Biochemist: The AraC family ligand binding domain-containing protein from Bacteroidales presents greasy helix and strand surfaces bordered by charges. How does a minibinder cover the hydrophobic parts while satisfying the polar groups beside them?

Target sequence: MDNTRDHKILFSEALKELVKSLKQRRLADVFRFVSFVAGESYGPHCHLRIELNYVKKGSCRILLEEGSVSFQEGDLMLLPPHVSHKFEAGEKGCTLMQLEFLPDK

Starting binder: NNFLIIFIILFVRLKKKYKKKPKSKKQMLRFMFEVAKEGFEILLKELEKEGKKEDKEIIKLLKELIKLVEEKLKIVDEMPDNQ

The two are predicted to dock like this:
């Protein structure tokens, strides 16, 4: 059994940081485009940061410990805090629109 | 544990409803904040329905986040419509 209470505690901590970030940061500082070439991968890694990504172009896959989730153009993904994940761009590459919720400066 | 994975899948499914692709910086920001708000609202409603004591802090934070996102959307609405 995964410890659901521990995941909820970490999520609560990430939400606290997100509230703080939204109070402090300007809109222009939290939004960006990121492009990946075909087959490019990153990770596995994990972080406290919650990331909201929209697949603007192409496709990608997120590999988690429990399995993988594929995303196509027009799909949205939320990357939860402290969950180990690996990113893989699809065969036509991938462009993401990101709303990045950073922890403290 | 499927809690956080279900959350990701819920967001993915919600965004397939949006037909109109954003073209301007203002539209892109509005789209992303509206999506974030909708996802937080869905999660909030699910947690409130379950009513678990351990979720009280998360529920409080989600309510605050939704309010903050609504405030950001007002600022986005004041941005220039072009570029």
């Amino acid at each position: 059994m995964d410890n659901t209470r521990d995941h909820k505690i970490l999520f609560s901590e990430a939400l606290k940081e997100l509230v703080k970030s939204l109070k402090q940061r300007r809109l222009a500082d939290v939004f960006r485009f990121v492009s990946f070439v075909a087959g490019e991968s990153y990770g596995p890694h994990c972080h406290l940061r919650i990331e909201l990504n929209y697949v603007k172009k192409g496709s990608c896959r997120i590999l988690l410990e429990e399995g993988s989730v594929s995303f196509q153009e027009g799909d949205l993904m939320l990357l939860p805090p402290h969950v180990s994940h690996k990113f893989e761009a699809g065969e036509k590459g991938c462009t993401l629109m990101q709303l990045e919720f950073l922890p403290d400066k | 544990n499927n809690f956080l994975i279900i959350f990701i899948i819920l967001f993915v499914r919600l965004k397939k409803k949006y037909k109109k692709k954003p073209k301007s910086k203002k539209q892109m920001l509005r789209f992303m904040f509206e999506v974030a708000k909708e996802g937080f609202e869905i999660l909030l409603k699910e947690l409130e329905k379950e009513g678990k004591k351990e979720d009280k802090e998360i529920i409080k934070l989600l309510k605050e986040l939704i309010k903050l996102v609504e405030e950001k959307l007002k600022i986005v609405d004041e941005m220039p419509d072009n570029q």

Structural biologist: That depends on where each side chain lands. All structures and binding changes here are computed predictions, not laboratory measurements.

Biochemist: Suppose I say L4H would impair recognition of the target. True?

Structural biologist: Not true; predicted recognition stays steady. In the binder's first strand, leucine rests against target H7, P80 and V83, whereas histidine hydrogen-bonds to target E66. The trade appears even, and L4 stays.

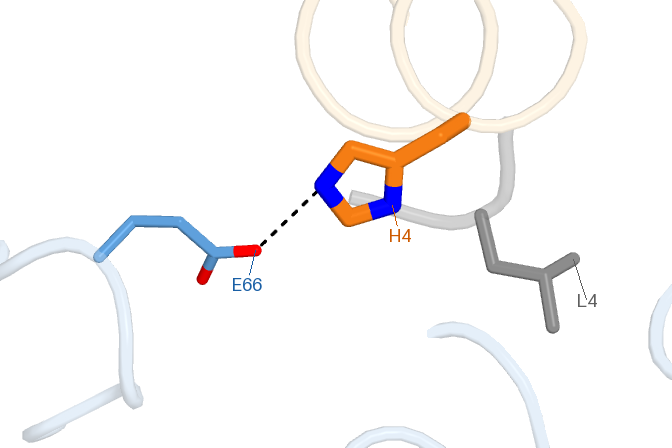
L4H near target E66, with the old binder laid onto the new pose, the old side chain gray, the new one orange and target residues blue. These views use one predicted model apiece and draw its polar contacts as dashes; the text counts only contacts that most of the models share.

Biochemist: Is L65M likely to reinforce the interaction?

Structural biologist: No, it is predicted to undermine it. On the binder's second helix, leucine meets target L15, L18 and V19; methionine loses L15. The branched side chain may fit this hydrophobic face better, and it is retained.

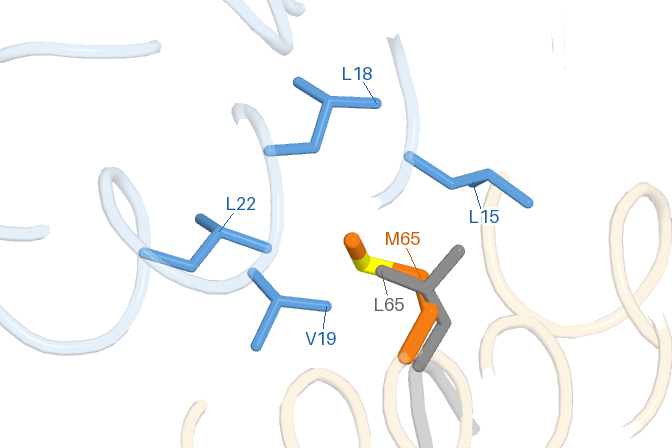
L65M with target L15, L18, V19 and L22.

Biochemist: What is the predicted binding consequence of A36V?

Structural biologist: None. Valine in the first helix reaches target L52, which alanine only grazes, but binder V35 loses its own contact there. Those changes may cancel, and alanine stays.

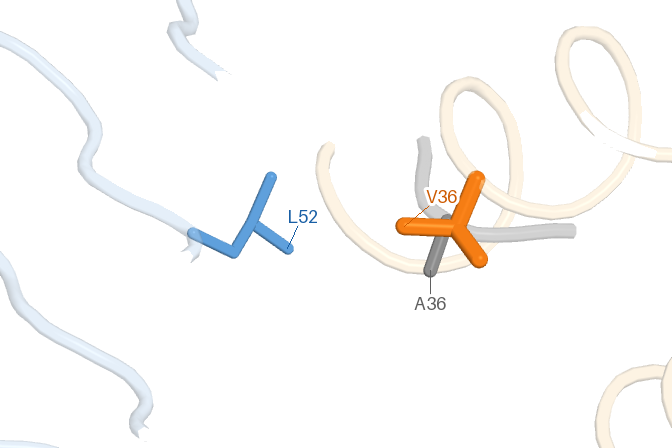
A36V beside target L52.

Biochemist: Can P22Y, F33Q, I58Y and L61F together be regarded as beneficial?

Structural biologist: No, they are predicted to be severely detrimental. Originally, binder P22 touches target M97, binder F33 covers target L27 and L99, and binder I58 and L61 lie along the target helix from K8 to K16. The variant cannot be placed reliably, so its contacts are unknown. Crowding or lost hydrophobic coverage is plausible; all four are dropped.

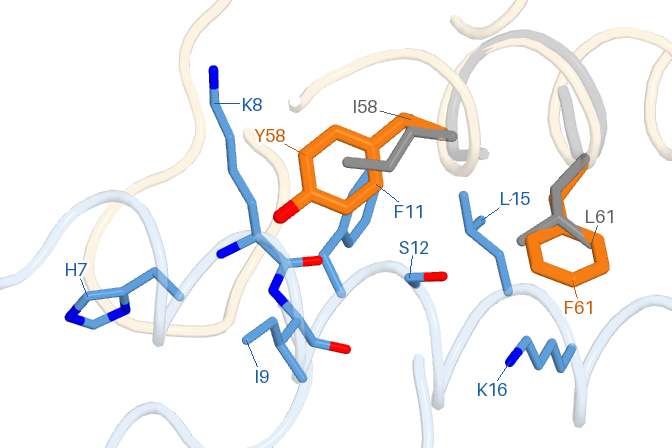
I58Y and L61F laid onto the earlier design's pose, near target K8, F11, S12, L15 and K16.

Biochemist: K25S, M28L, E54D and L61F would impair recognition. True?

Structural biologist: True, modelled recognition is impaired. In the first helix, serine loses a marginal contact with target A28, and leucine lets go of target F31. In the second, the shorter aspartate loses the salt bridge to target K8, and phenylalanine loses target S12. These losses may add up, and the starting design stands.

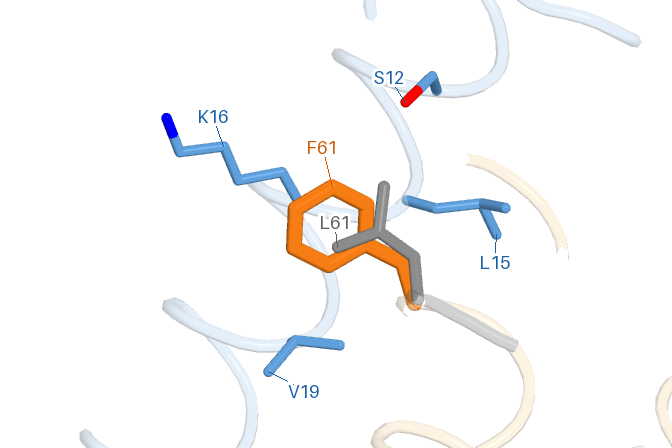
L61F with target S12, L15, K16 and V19.

Biochemist: Is the interaction likely to be reinforced by binder F11K?

Structural biologist: Yes, greatly, in the prediction. This second-strand phenylalanine sits on target L76 and L78. Lysine instead lies against target V69 and F71 and hydrogen-bonds to the backbone of target S70. Its hydrocarbon stem and charged tip seem suited to a hydrophobic patch with a polar edge. The pose also shifts, bringing binder F7 and I8 against target H7, so the gain may extend beyond one side chain. This becomes the best design so far.

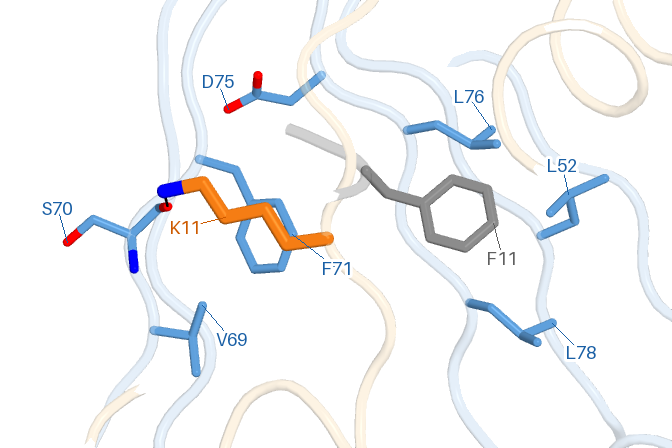
F11K with target V69, S70, F71, L76 and L78.

Biochemist: Give me a verdict on the expected effect of F7E, F33L, L61D and K72N.

Structural biologist: Decline. Binder F7 contacts target H7, K8 and F11, while glutamate only brushes H7. F33L gives up target L27 and L99. K72N keeps a backbone hydrogen bond to target L22 but loses those to Q24 and R26. L61D adds a salt bridge to target K16, apparently too little to compensate. The set is discarded.

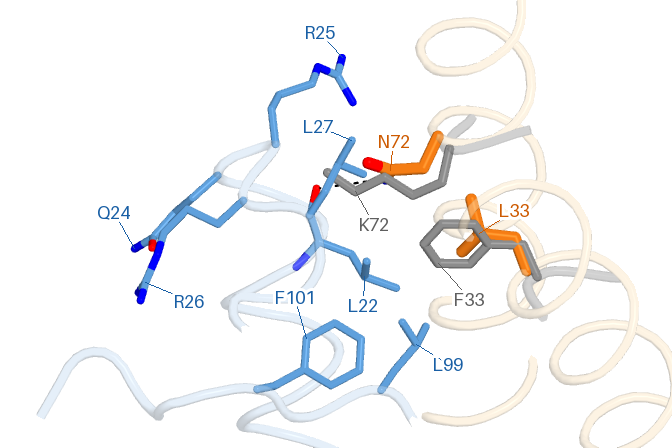
K72N and F33L with target L22, Q24, R26, L27 and L99.

Biochemist: Are L4E, I6K, I8G and L61D beneficial for engaging the target?

Structural biologist: Yes, they are predicted to help. In the binder's loop, I8G trades packing against target H7 and V83 for a backbone-to-backbone hydrogen bond with H7, perhaps because glycine allows a closer approach. L61D loses target S12, keeps L15 and pairs its charge with K16. I6K still meets target V69, which L4E now brushes. No replacement can be credited alone; all four join F11K in the best design so far.

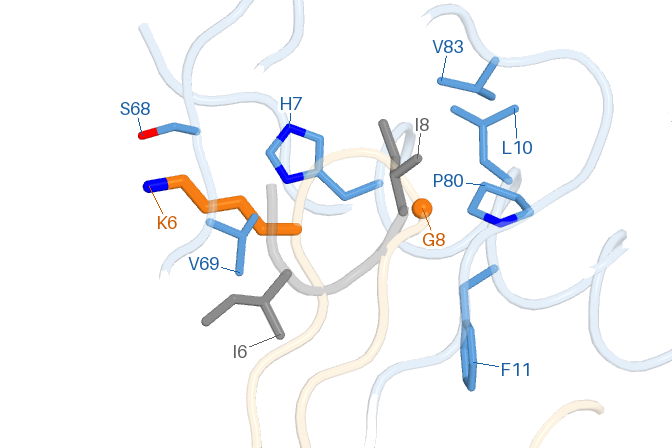
I8G and I6K with target H7, V69, P80 and V83.

Biochemist: K19S would impair recognition. Is that true?

Structural biologist: No, computed recognition holds steady. Either residue in this binder loop only skims target K56, so little seems at stake. Lysine stays.

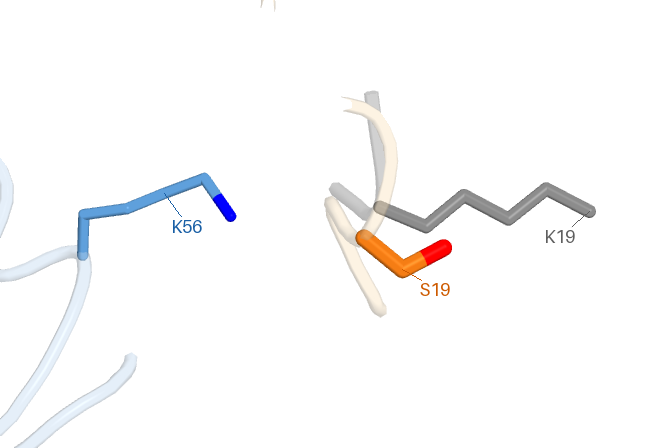
K19S near target K56.

Biochemist: Would M28R reinforce the interaction?

Structural biologist: No, the prediction leaves it as is. Arginine loses target R32 but still lies against target F31, F33 and M97, its long stem presumably substituting for methionine. It is not adopted.

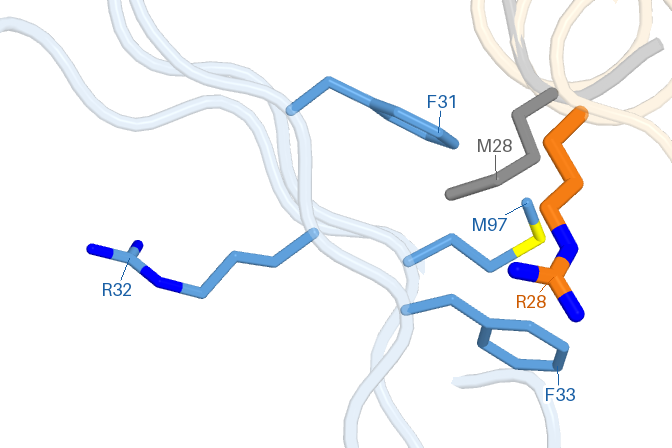
M28R with target F31, R32, F33 and M97.

Biochemist: What is the modelled consequence of F7E alone?

Structural biologist: None. Glutamate keeps target H7 and L64, including the backbone hydrogen bond to H7, but loses the ring's contacts from target E66 to V69. Binder K6 picks up target L64 and G67, possibly compensating. Phenylalanine remains.

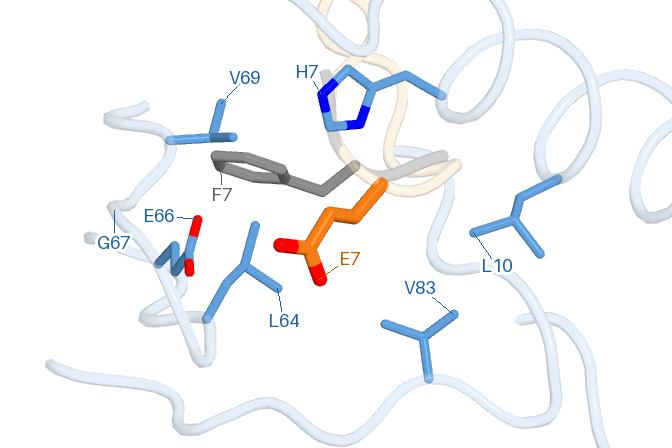
F7E with target H7, L64, E66, G67 and V69.

Biochemist: Can F7N, L10Y, M32V and D61Y be considered beneficial?

Structural biologist: No, they are predicted to be detrimental. Binder M32 reaches across target L52, N53, Y54, M97, Q98 and L99; the shorter valine meets only target F31 and M97. D61Y exchanges the salt bridge to target K16 for packing, and F7N retains only target L64. L10Y preserves its contacts with target F11 and L78. Lost reach and charge pairing are plausible causes, though neither is isolated. Nothing carries forward.

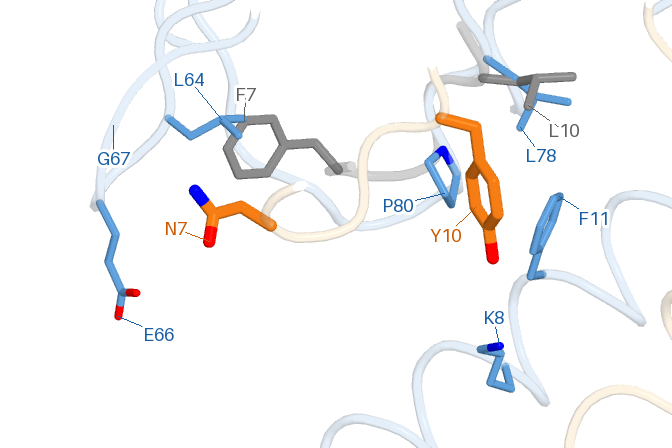
F7N and L10Y near target F11, L64 and L78, with the old binder laid onto the new pose.

Biochemist: I5E, K6S, F7N and I9V would impair recognition. True?

Structural biologist: Not true; it is expected to stay level. I5E keeps target F11 and swaps K8 for H7, while K6S loosens contact with target V69. F7N sheds most of its packing but hydrogen-bonds to target H7. I9V loses target I62 yet still covers L64, V69, F71 and L79, which may suffice. The best design so far is unchanged.

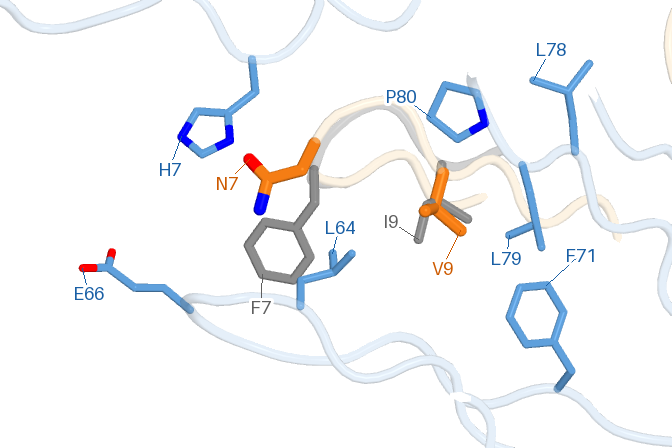
I9V and F7N with target H7, L64, F71 and L79.

Biochemist: Is K72N by itself likely to strengthen the interaction?

Structural biologist: No, predicted binding is about the same. Asparagine stays against target L27 but lacks lysine's hydrogen bonds to the backbone of target L22, Q24 and R26. Perhaps water satisfies those groups nearly as well. Lysine is kept.

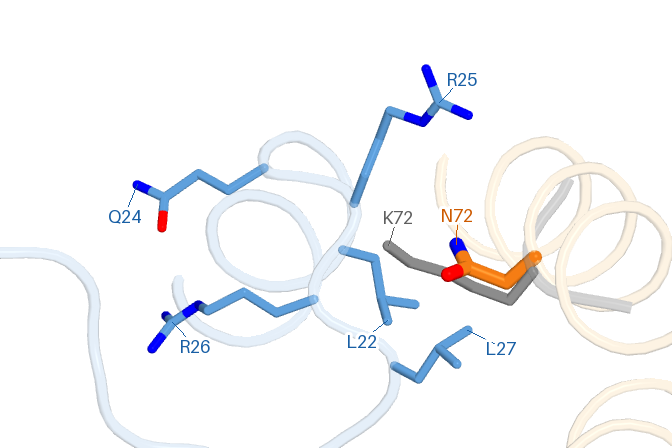
K72N with target L22, Q24, R26 and L27.

Biochemist: What verdict describes the expected effect of K21E?

Structural biologist: None. This loop position exchanges packing against target F33 for a salt bridge with target K56, while binder Y18 loses its hydrogen bond to that lysine. It looks like an even exchange and is not adopted.

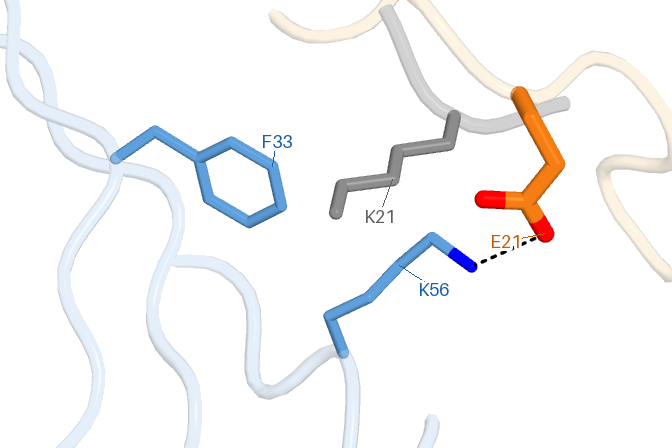
K21E with target F33 and K56.

Biochemist: Do L10I, E64D, V69M and K72Q benefit engagement?

Structural biologist: No, the modelled effect is detrimental. E64D loses the salt bridge to target K23 and most contact with V19. K72Q holds target L22 but releases Q24, R26 and L27. V69M closes in on target L22, and L10I keeps target F11 and L78. The contacts single out no cause, and the set is dropped.

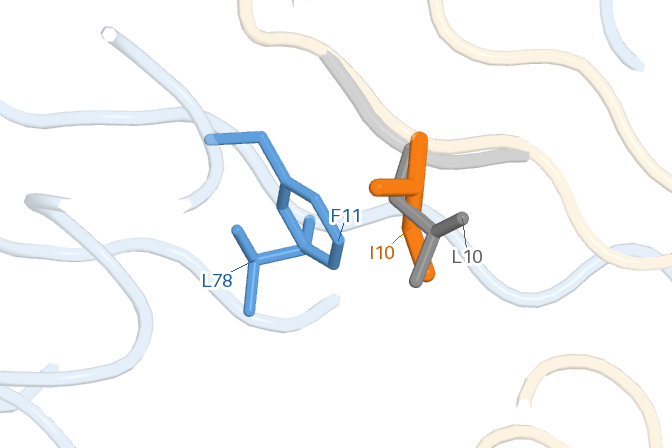
L10I with target F11 and L78.

Biochemist: Then E64D alone would impair recognition. True?

Structural biologist: Not true; predicted recognition stays steady. The shorter acid again loses target K23 and only grazes V19, so that loss alone seems insufficient to explain the preceding decline. Glutamate stays.

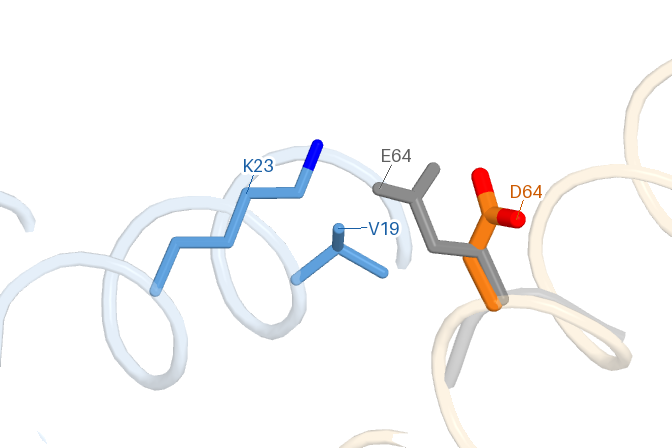
E64D with target V19 and K23.

Biochemist: Which design is best overall?

Structural biologist: The one carrying L4E, I6K, I8G, F11K and L61D. It is predicted to bind far better than the start, with a confidently modelled interface.

Final binder: NNFEIKFGILKVRLKKKYKKKPKSKKQMLRFMFEVAKEGFEILLKELEKEGKKEDKEIIKDLKELIKLVEEKLKIVDEMPDNQ

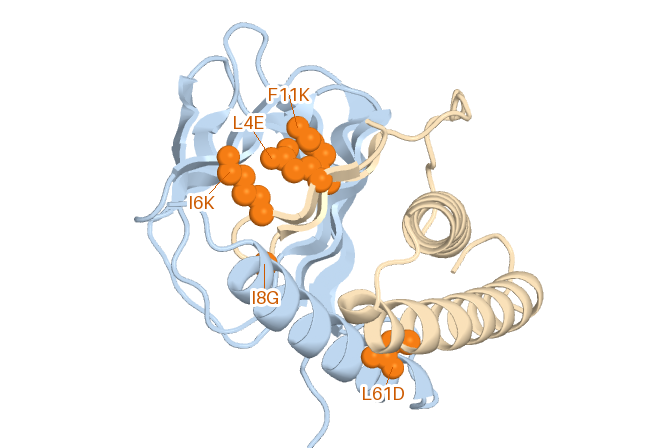
The whole final complex, with the target pale blue, the binder pale orange and side chains that differ from the start as orange spheres.

Biochemist: So what does this target want from a binder?

Structural biologist: The predictions most clearly favor lysine over phenylalanine at binder position 11, reaching the backbone of target S70. Around it, binder L10, V12 and L14 pair backbones with target L78, L76 and G74, and position 9 supplies a branched hydrophobic side chain. Glycine at binder position 8 and aspartate at 61, facing target K16, are favored as part of a group.

On the binder's helices, the predictions prefer leucine to methionine at 65. With less certainty, since the replacements come in groups, they favor keeping long, hydrophobic M32 and aromatic F33 and avoiding aromatics at 61. Binder positions 7, 19, 21, 28, 64 and 72 each tolerate a polar replacement without predicted gain, but combinations that shed contacts at several helical positions are best avoided.